# Fitting a helical minibinder to nitrogen regulation protein C

The site on nitrogen regulation protein C from Alcaligenaceae poses a mixed chemical problem: exposed aliphatic and aromatic side chains lie among lysines, arginines and glutamates. A binder has to cover the greasy surface while accommodating charges of both signs. Ours is a 65-residue minibinder that presents two helices to it.

Target sequence: MKTNSFNKKQATEKHVKANKADEENKLTNKNRPFTMDLMTNREREIFLLIKKGLTSKECAIALDLSVRTVEVHRTNLIQKYNVKNIVELVFRINQEERIKNKHP

Starting binder: MSEEDEEVIEEFRLLLRLMITDFDEFMRWLRERGEDDDEDIEEYIREFMATFGKFVKSYLRILRN

Here is the predicted structure of the unmutated complex.
């Protein structure tokens, strides 16, 4: 399934240097584990707030960032983990954490 | 209801909230474009429903076990 234009468009609006980093990550690991260890510090901060139900605007206020900066990090997370949207990423991270907690 | 079941249900509730937030962001994106594209709307809705169905199946399986 292709990423819809909504998610794709947000990435291209900020474009260039961030996109190159994301492309490199995609090419190096297609079976990326769903752990937060792969996130940058900023990506992790934003992701944890998203898990709490905050919008991009609310994340921007909480972290003293622009909304566009938060949206760029959101798109980077989507591309890094090769998921369709941020909700799928949260689901998969939670699922992986449940598996890890069940390990004897 | 066990403590584990409560955590799973709360997780599902939070995922639903995230889906609503994502829908609101999509609607904002559409309004900023100034025109509707039926294909973009249809594609988004199709992905939204597929994601929801996946969550429902997964969480029902967890709760039944």
């Amino acid at each position: 399934m292709k990423t819809n234009s909504f998610n794709k468009k947000q990435a291209t609006e900020k474009h260039v240097k961030a996109n190159k980093a994301d492309e490199e990550n995609k090419l190096t690991n297609k079976n990326r584990p769903f752990t937060m260890d792969l996130m940058t510090n900023r990506e992790r901060e934003i992701f944890l707030l998203i898990k709490k139900g905050l919008t991009s605007k609310e994340c921007a206020i909480a972290l003293d960032l622009s909304v566009r900066t938060v949206e760029v990090h959101r798109t980077n997370l989507i591309q890094k983990y090769n998921v369709k949207n941020i909700v799928e990423l949260v689901f998969r991270i939670n699922q992986e954490e449940r598996i890890k907690n069940k390990h004897p | 209801m066990s403590e584990e079941d409560e955590e799973v249900i709360e997780e599902f509730r939070l995922l639903l909230r995230l889906m609503i937030t994502d829908f609101d962001e999509f609607m904002r994106w559409l309004r900023e474009r100034g025109e509707d594209d039926d294909e973009d709307i249809e594609e988004y809705i199709r992905e939204f429903m597929a994601t929801f169905g996946k969550f429902v199946k997964s969480y029902l399986r967890i709760l039944r076990n």

Nothing here was measured; all structures and effects on binding are computational predictions. Each variant is built on the best design so far, the template, and compared with it.

## The second helix and the target's N-terminus

We begin with E47A. The binder's Glu47, on helix 2, hydrogen-bonds to target Asn4. This variant ranks far lower, and no reliable binding arrangement emerges. Alanine cannot make that bond, although the lost bond need not be the whole explanation.

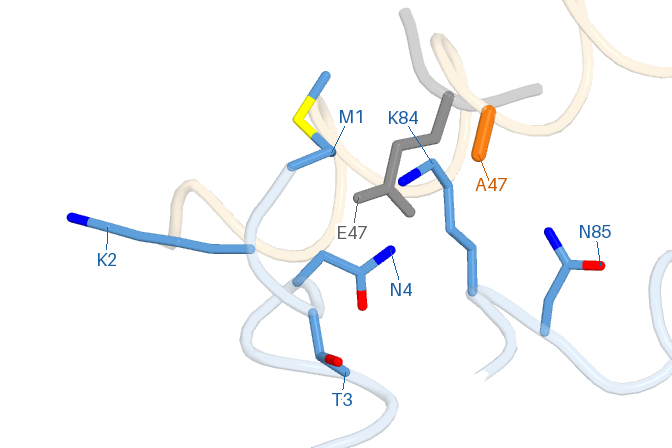
E47A overlaid on the template's pose near target Asn4, Lys84 and Asn85, with the old side chain gray, the new one orange and target residues blue. The close-ups each come from a single predicted structure, whose polar contacts are dashed; some don't hold up in repeat predictions, and the text doesn't count them.

Next is E11Y+L14W+D40T+E47Y. On helix 1, Glu11 engages target Asn94 and Arg98, and Leu14 grazes target Lys51; on helix 2, Asp40 and Glu47 hydrogen-bond to target Ser5 and Asn4. It also ranks far lower, with its placement uncertain. Three carboxylates disappear together, so we cannot single out a culprit.

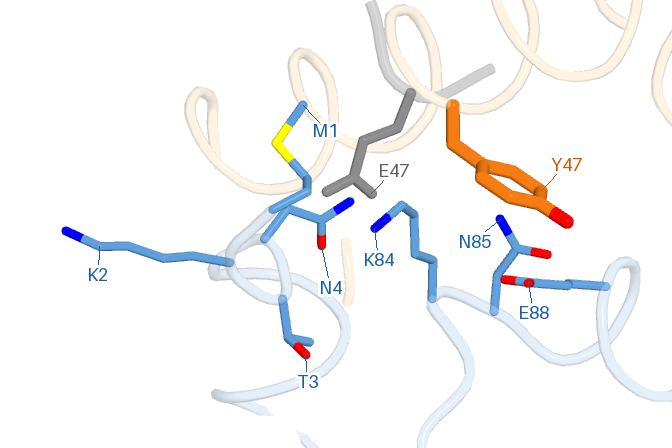
E47Y overlaid on the template's pose, with target Asn4, Lys84 and Glu88.

## The first helix beside Glu71 and Arg74

E25R reverses a charge on helix 1, where Glu25 only brushes target Phe6, Thr55, Ser56 and Arg74. The variant ranks higher and becomes the template. Arg25 forms a salt bridge with target Glu71 and lies against Phe6 and Arg74. The new ion pair and the packing of its long side chain apparently outweigh the nearby like charge of Arg74.

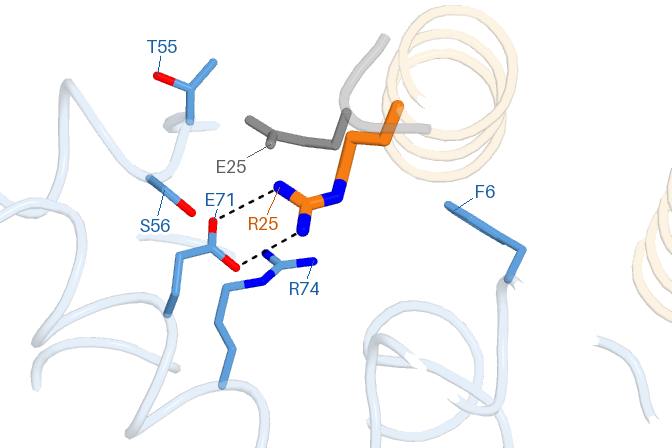
E25R among target Phe6, Ser56, Glu71 and Arg74.

R25Q exchanges that arginine, paired with target Glu71, for a neutral amide. It ranks lower, so arginine stays. Gln25 touches target Thr55 and hydrogen-bonds to the backbone of Ser56, but makes no salt bridge. Taken together, these variants suggest that the position rewards reach and positive charge more than polarity alone.

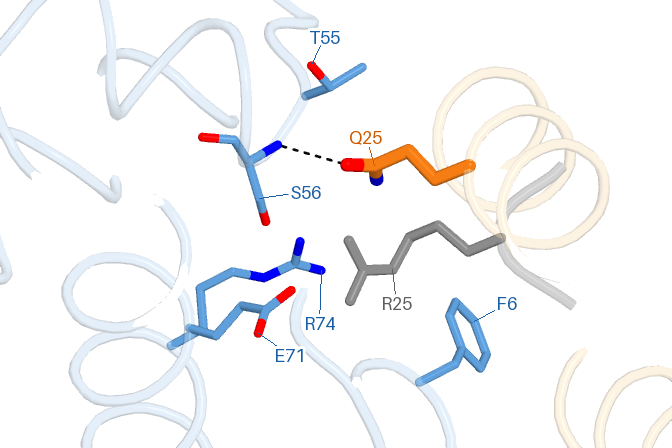
R25Q with target Thr55, Ser56, Glu71 and Arg74.

## Polar residues along both helices

E11Y+D40R replaces Glu11, which hydrogen-bonds to target Asn94 and pairs with Arg98, and Asp40, now only skimming target Ser5. The pair ranks far lower, and the complex is poorly defined. Losing Glu11's interactions is a plausible cause, but Arg40 could contribute too.

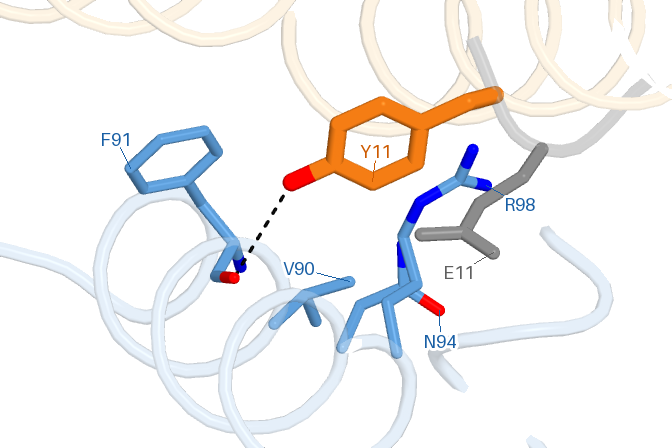
E11Y beside target Phe91, Asn94 and Arg98.

In L14Y+R17Q+D22M+E43L, the outgoing Leu14 rests against target Lys51 and Glu43 against target Asn4. Arg17 lightly touches the target at Lys52 and Gly53, as does Asp22 at Phe6 and Val87. Again the variant ranks far lower, leaving no trustworthy geometry from which to apportion blame.

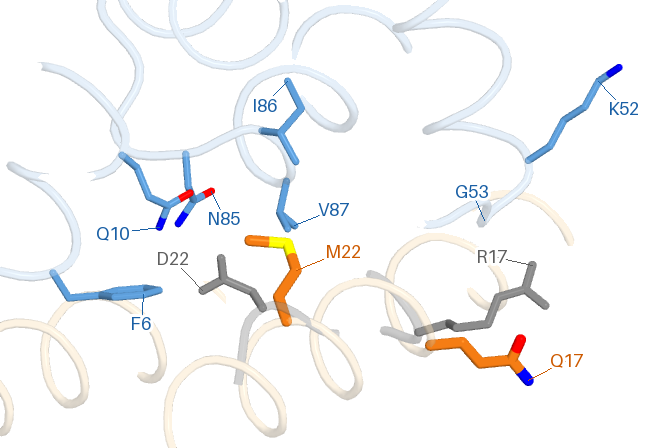
D22M and R17Q overlaid on the template's pose, with target Phe6, Lys52, Gly53 and Val87.

D22I+R46E changes Asp22, at the margin of target Phe6 and Val87, and Arg46, a helix 2 residue without a persistent target contact. This ranks far lower, with no dependable docking. Such sparse original contacts do not explain so large a drop.

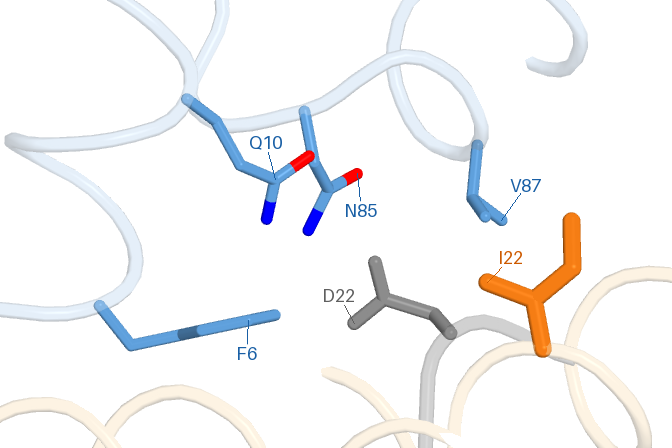
D22I overlaid on the template's pose near target Phe6, Gln10 and Val87.

E11D+R17K preserves both charges while altering Glu11, the partner of target Asn94 and Arg98, and Arg17, loosely beside target Lys52 and Gly53. It ranks lower. Lys17 grazes the same residues, while Asp11 keeps the Arg98 salt bridge but loses Asn94. Glutamate's extra methylene probably lets it serve both partners, though the replacements are not tested separately.

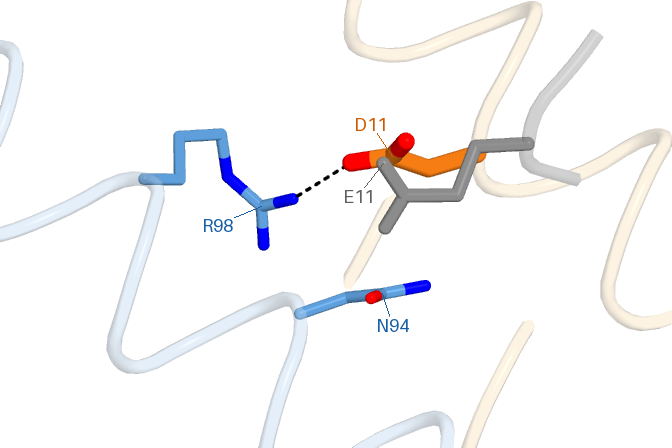
E11D with target Asn94 and Arg98.

Then comes E4D+D22H+E43W+K54E. Glu4, early in helix 1, pairs with target Lys102; Asp22 brushes target Phe6 and Val87; Glu43 contacts target Asn4; and Lys54 sits near the like-charged target Arg92. The combination ranks far lower and cannot be placed with assurance. Any benefit from relieving the repulsion at Lys54 is hidden.

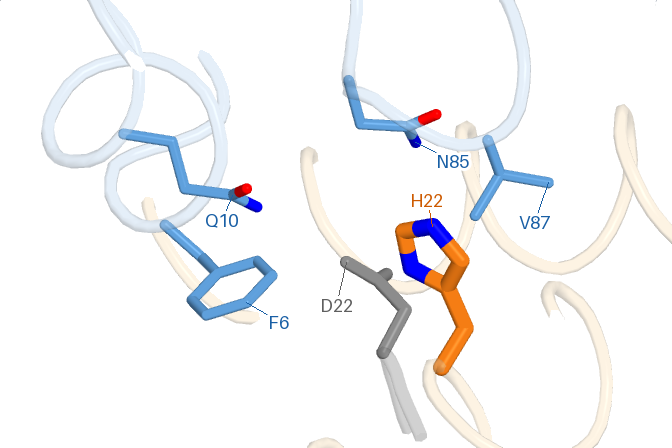
D22H overlaid on the template's pose near target Phe6, Gln10 and Val87.

E4D alone shortens the side chain paired with target Lys102. It ranks about level with the template and is not adopted. Asp4 makes no lasting contact, so this peripheral salt bridge seems dispensable, and the preceding drop probably involves the other replacements.

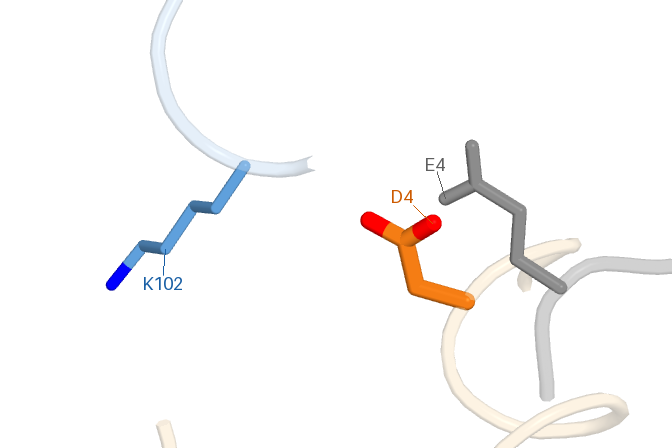
E4D and target Lys102.

E47L revisits Glu47, which has no stable target partner in the present template. The variant ranks far lower, its binding mode unresolved. The contacts do not account for this, and it cautions against attributing the alanine result simply to target Asn4.

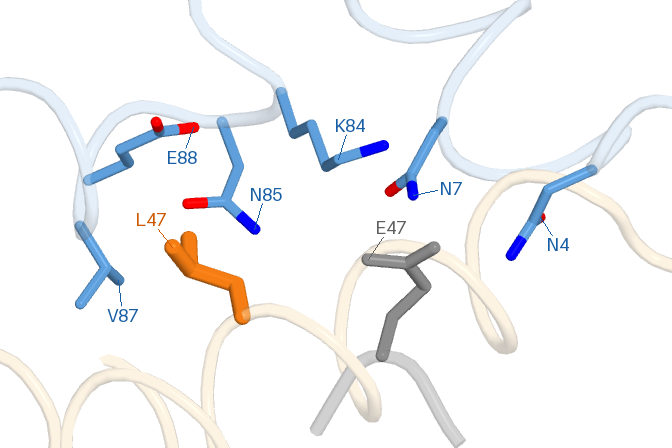
E47L overlaid on the template's pose, with target Asn4, Asn7, Lys84 and Glu88.

## The flanks at Lys51 and Phe6

L14D+I62L alters Leu14, which leans on target Lys51, and Ile62, which meets target Arg98 from the far end of helix 2. This variant ranks higher, and both replacements enter the template. Leu62 keeps the Arg98 contact, while Asp14 only skims target Lys51 and Lys52. Elsewhere, Leu18 reaches target Ile86, and Arg17 and Asp22 gain hydrogen bonds to the target's Lys52 backbone and Gln10, respectively. An acid may suit the neighboring lysines better than leucine, but the credit cannot be divided.

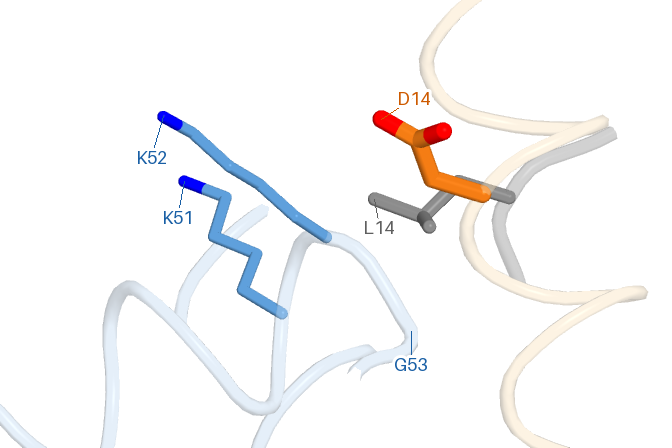
L14D beside target Lys51, Lys52 and Gly53.

W29T+Y44L removes two aromatics: Trp29 on helix 1 covers target Ser5, Phe6 and Lys9, and Tyr44 on helix 2 also meets Phe6. The result ranks lower. Neither smaller side chain holds a contact, the binder shifts, and the hydrogen bonds just gained by Arg17 and Asp22 vanish. The rings probably help position the binder around target Phe6.

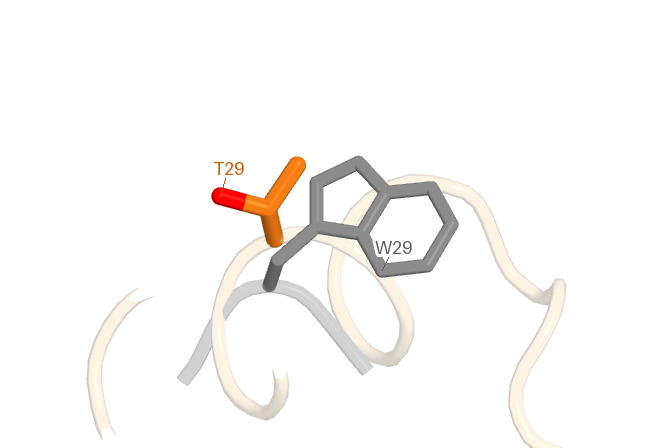
W29T, with the old binder overlaid on the new pose and no target residue close enough to draw.

E47P returns to Glu47, now hydrogen-bonded to target Asn7. It ranks lower, though less drastically than the alanine and leucine variants did. Pro47 contacts target Lys84, while Trp29 loses target Lys9 and Glu43 loses target Asn4. Proline may disturb the helix, but since every uncharged substitute tried here fares worse, the carboxylate itself may matter, perhaps through general attraction to this basic target.

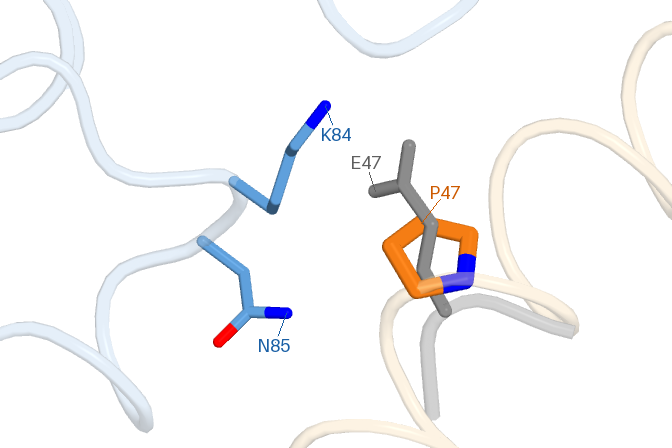
E47P near target Lys84 and Asn85, with the old binder overlaid on the new pose.

## Around Phe91 and Val87

S58Y enlarges Ser58, which sits against target Phe91 from helix 2. The variant ranks higher and is carried forward. Tyr58 contacts both Phe91 and Gln95 on the target, and the broader coverage offered by its ring likely explains the gain. Glu47's bond to target Asn7 is lost along the way.

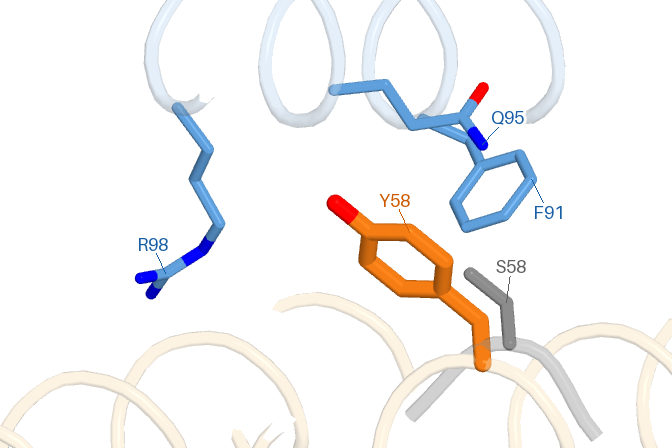
S58Y with target Phe91, Gln95 and Arg98.

D14A+R25F+D40T+Y58R replaces Asp14 and Asp40, in light contact with the target's Lys51–Lys52 and Ser5, respectively. It also replaces Arg25, bonded to target Ser56 and Glu71, and Tyr58, over target Phe91 and Gln95. It ranks far lower, without a credible complex. Removing Arg25 and Tyr58, each favorable on its own, is the likeliest cause.

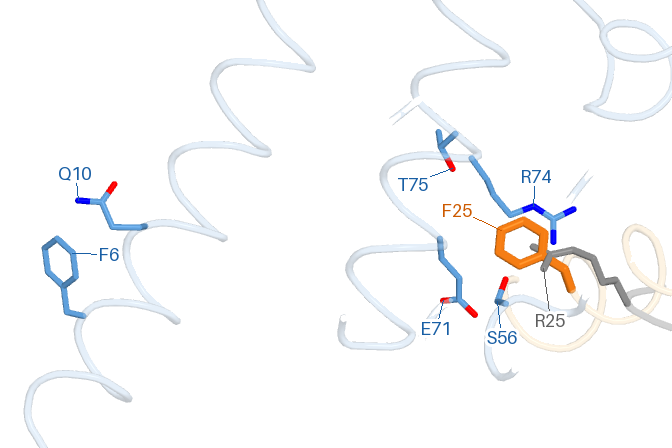
R25F among target Phe6, Ser56, Glu71 and Arg74.

D22E+T51M+F55I+N65Q centers on target Val87, which Asp22 contacts and Thr51 grazes. Phe55 spans target Val87 and Phe91, and the terminal Asn65 has no regular partner. This variant ranks higher and becomes the template. Glu22 forms a salt bridge with target Arg74 while lying against Ile86 and Val87. Met51 reaches target Glu88, Ile55 retains Phe91, Gln65 just brushes Lys102, and Met19 regains Val87. Glutamate's longer reach is an attractive explanation, but any of the four replacements could contribute.

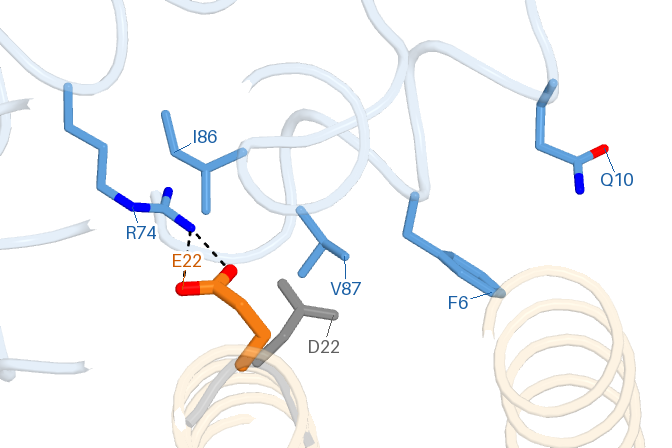
D22E with target Arg74, Ile86 and Val87.

## The complete interface

The best design overall is this last template, E25R+L14D+I62L+S58Y+D22E+T51M+F55I+N65Q. It ranks far higher than the starting binder, and its interface is predicted with confidence.

Final binder: MSEEDEEVIEEFRDLLRLMITEFDRFMRWLRERGEDDDEDIEEYIREFMAMFGKIVKYYLRLLRQ

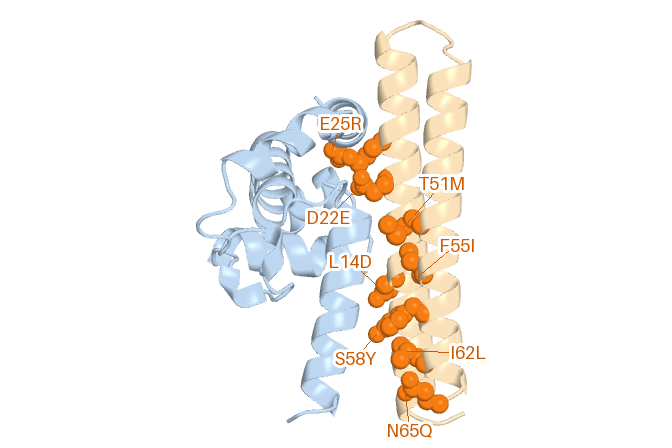
The final complex, with the target pale blue, the binder pale orange and side chains that differ from the start as orange spheres.

The predictions favor a nonpolar center. Binder Leu15, Leu18 and Met19 cover target Ile50, Ile86, Val87, Val90 and Phe91, while Ile55, Tyr58 and Tyr59 gather around Phe91, with a ring preferred over serine at 58. On the flank, they favor keeping the aromatic pair Trp29 and Tyr44 against target Phe6.

Around that center, the models favor complementary charges with enough reach: binder Arg25 for target Glu71, Glu22 for Arg74, Glu11 for Asn94 and Arg98, and Glu10 and Asp14 for Lys52. Among these, only Arg25 is supported by single replacements.

The predictions argue against losing the positive charge at binder position 25 or replacing Glu47, despite its inconstant contacts. Less certainly, because other replacements accompany them, they disfavor shortening or neutralizing Glu11, putting methionine, isoleucine or histidine at 22, and shrinking the rings that meet target Phe6.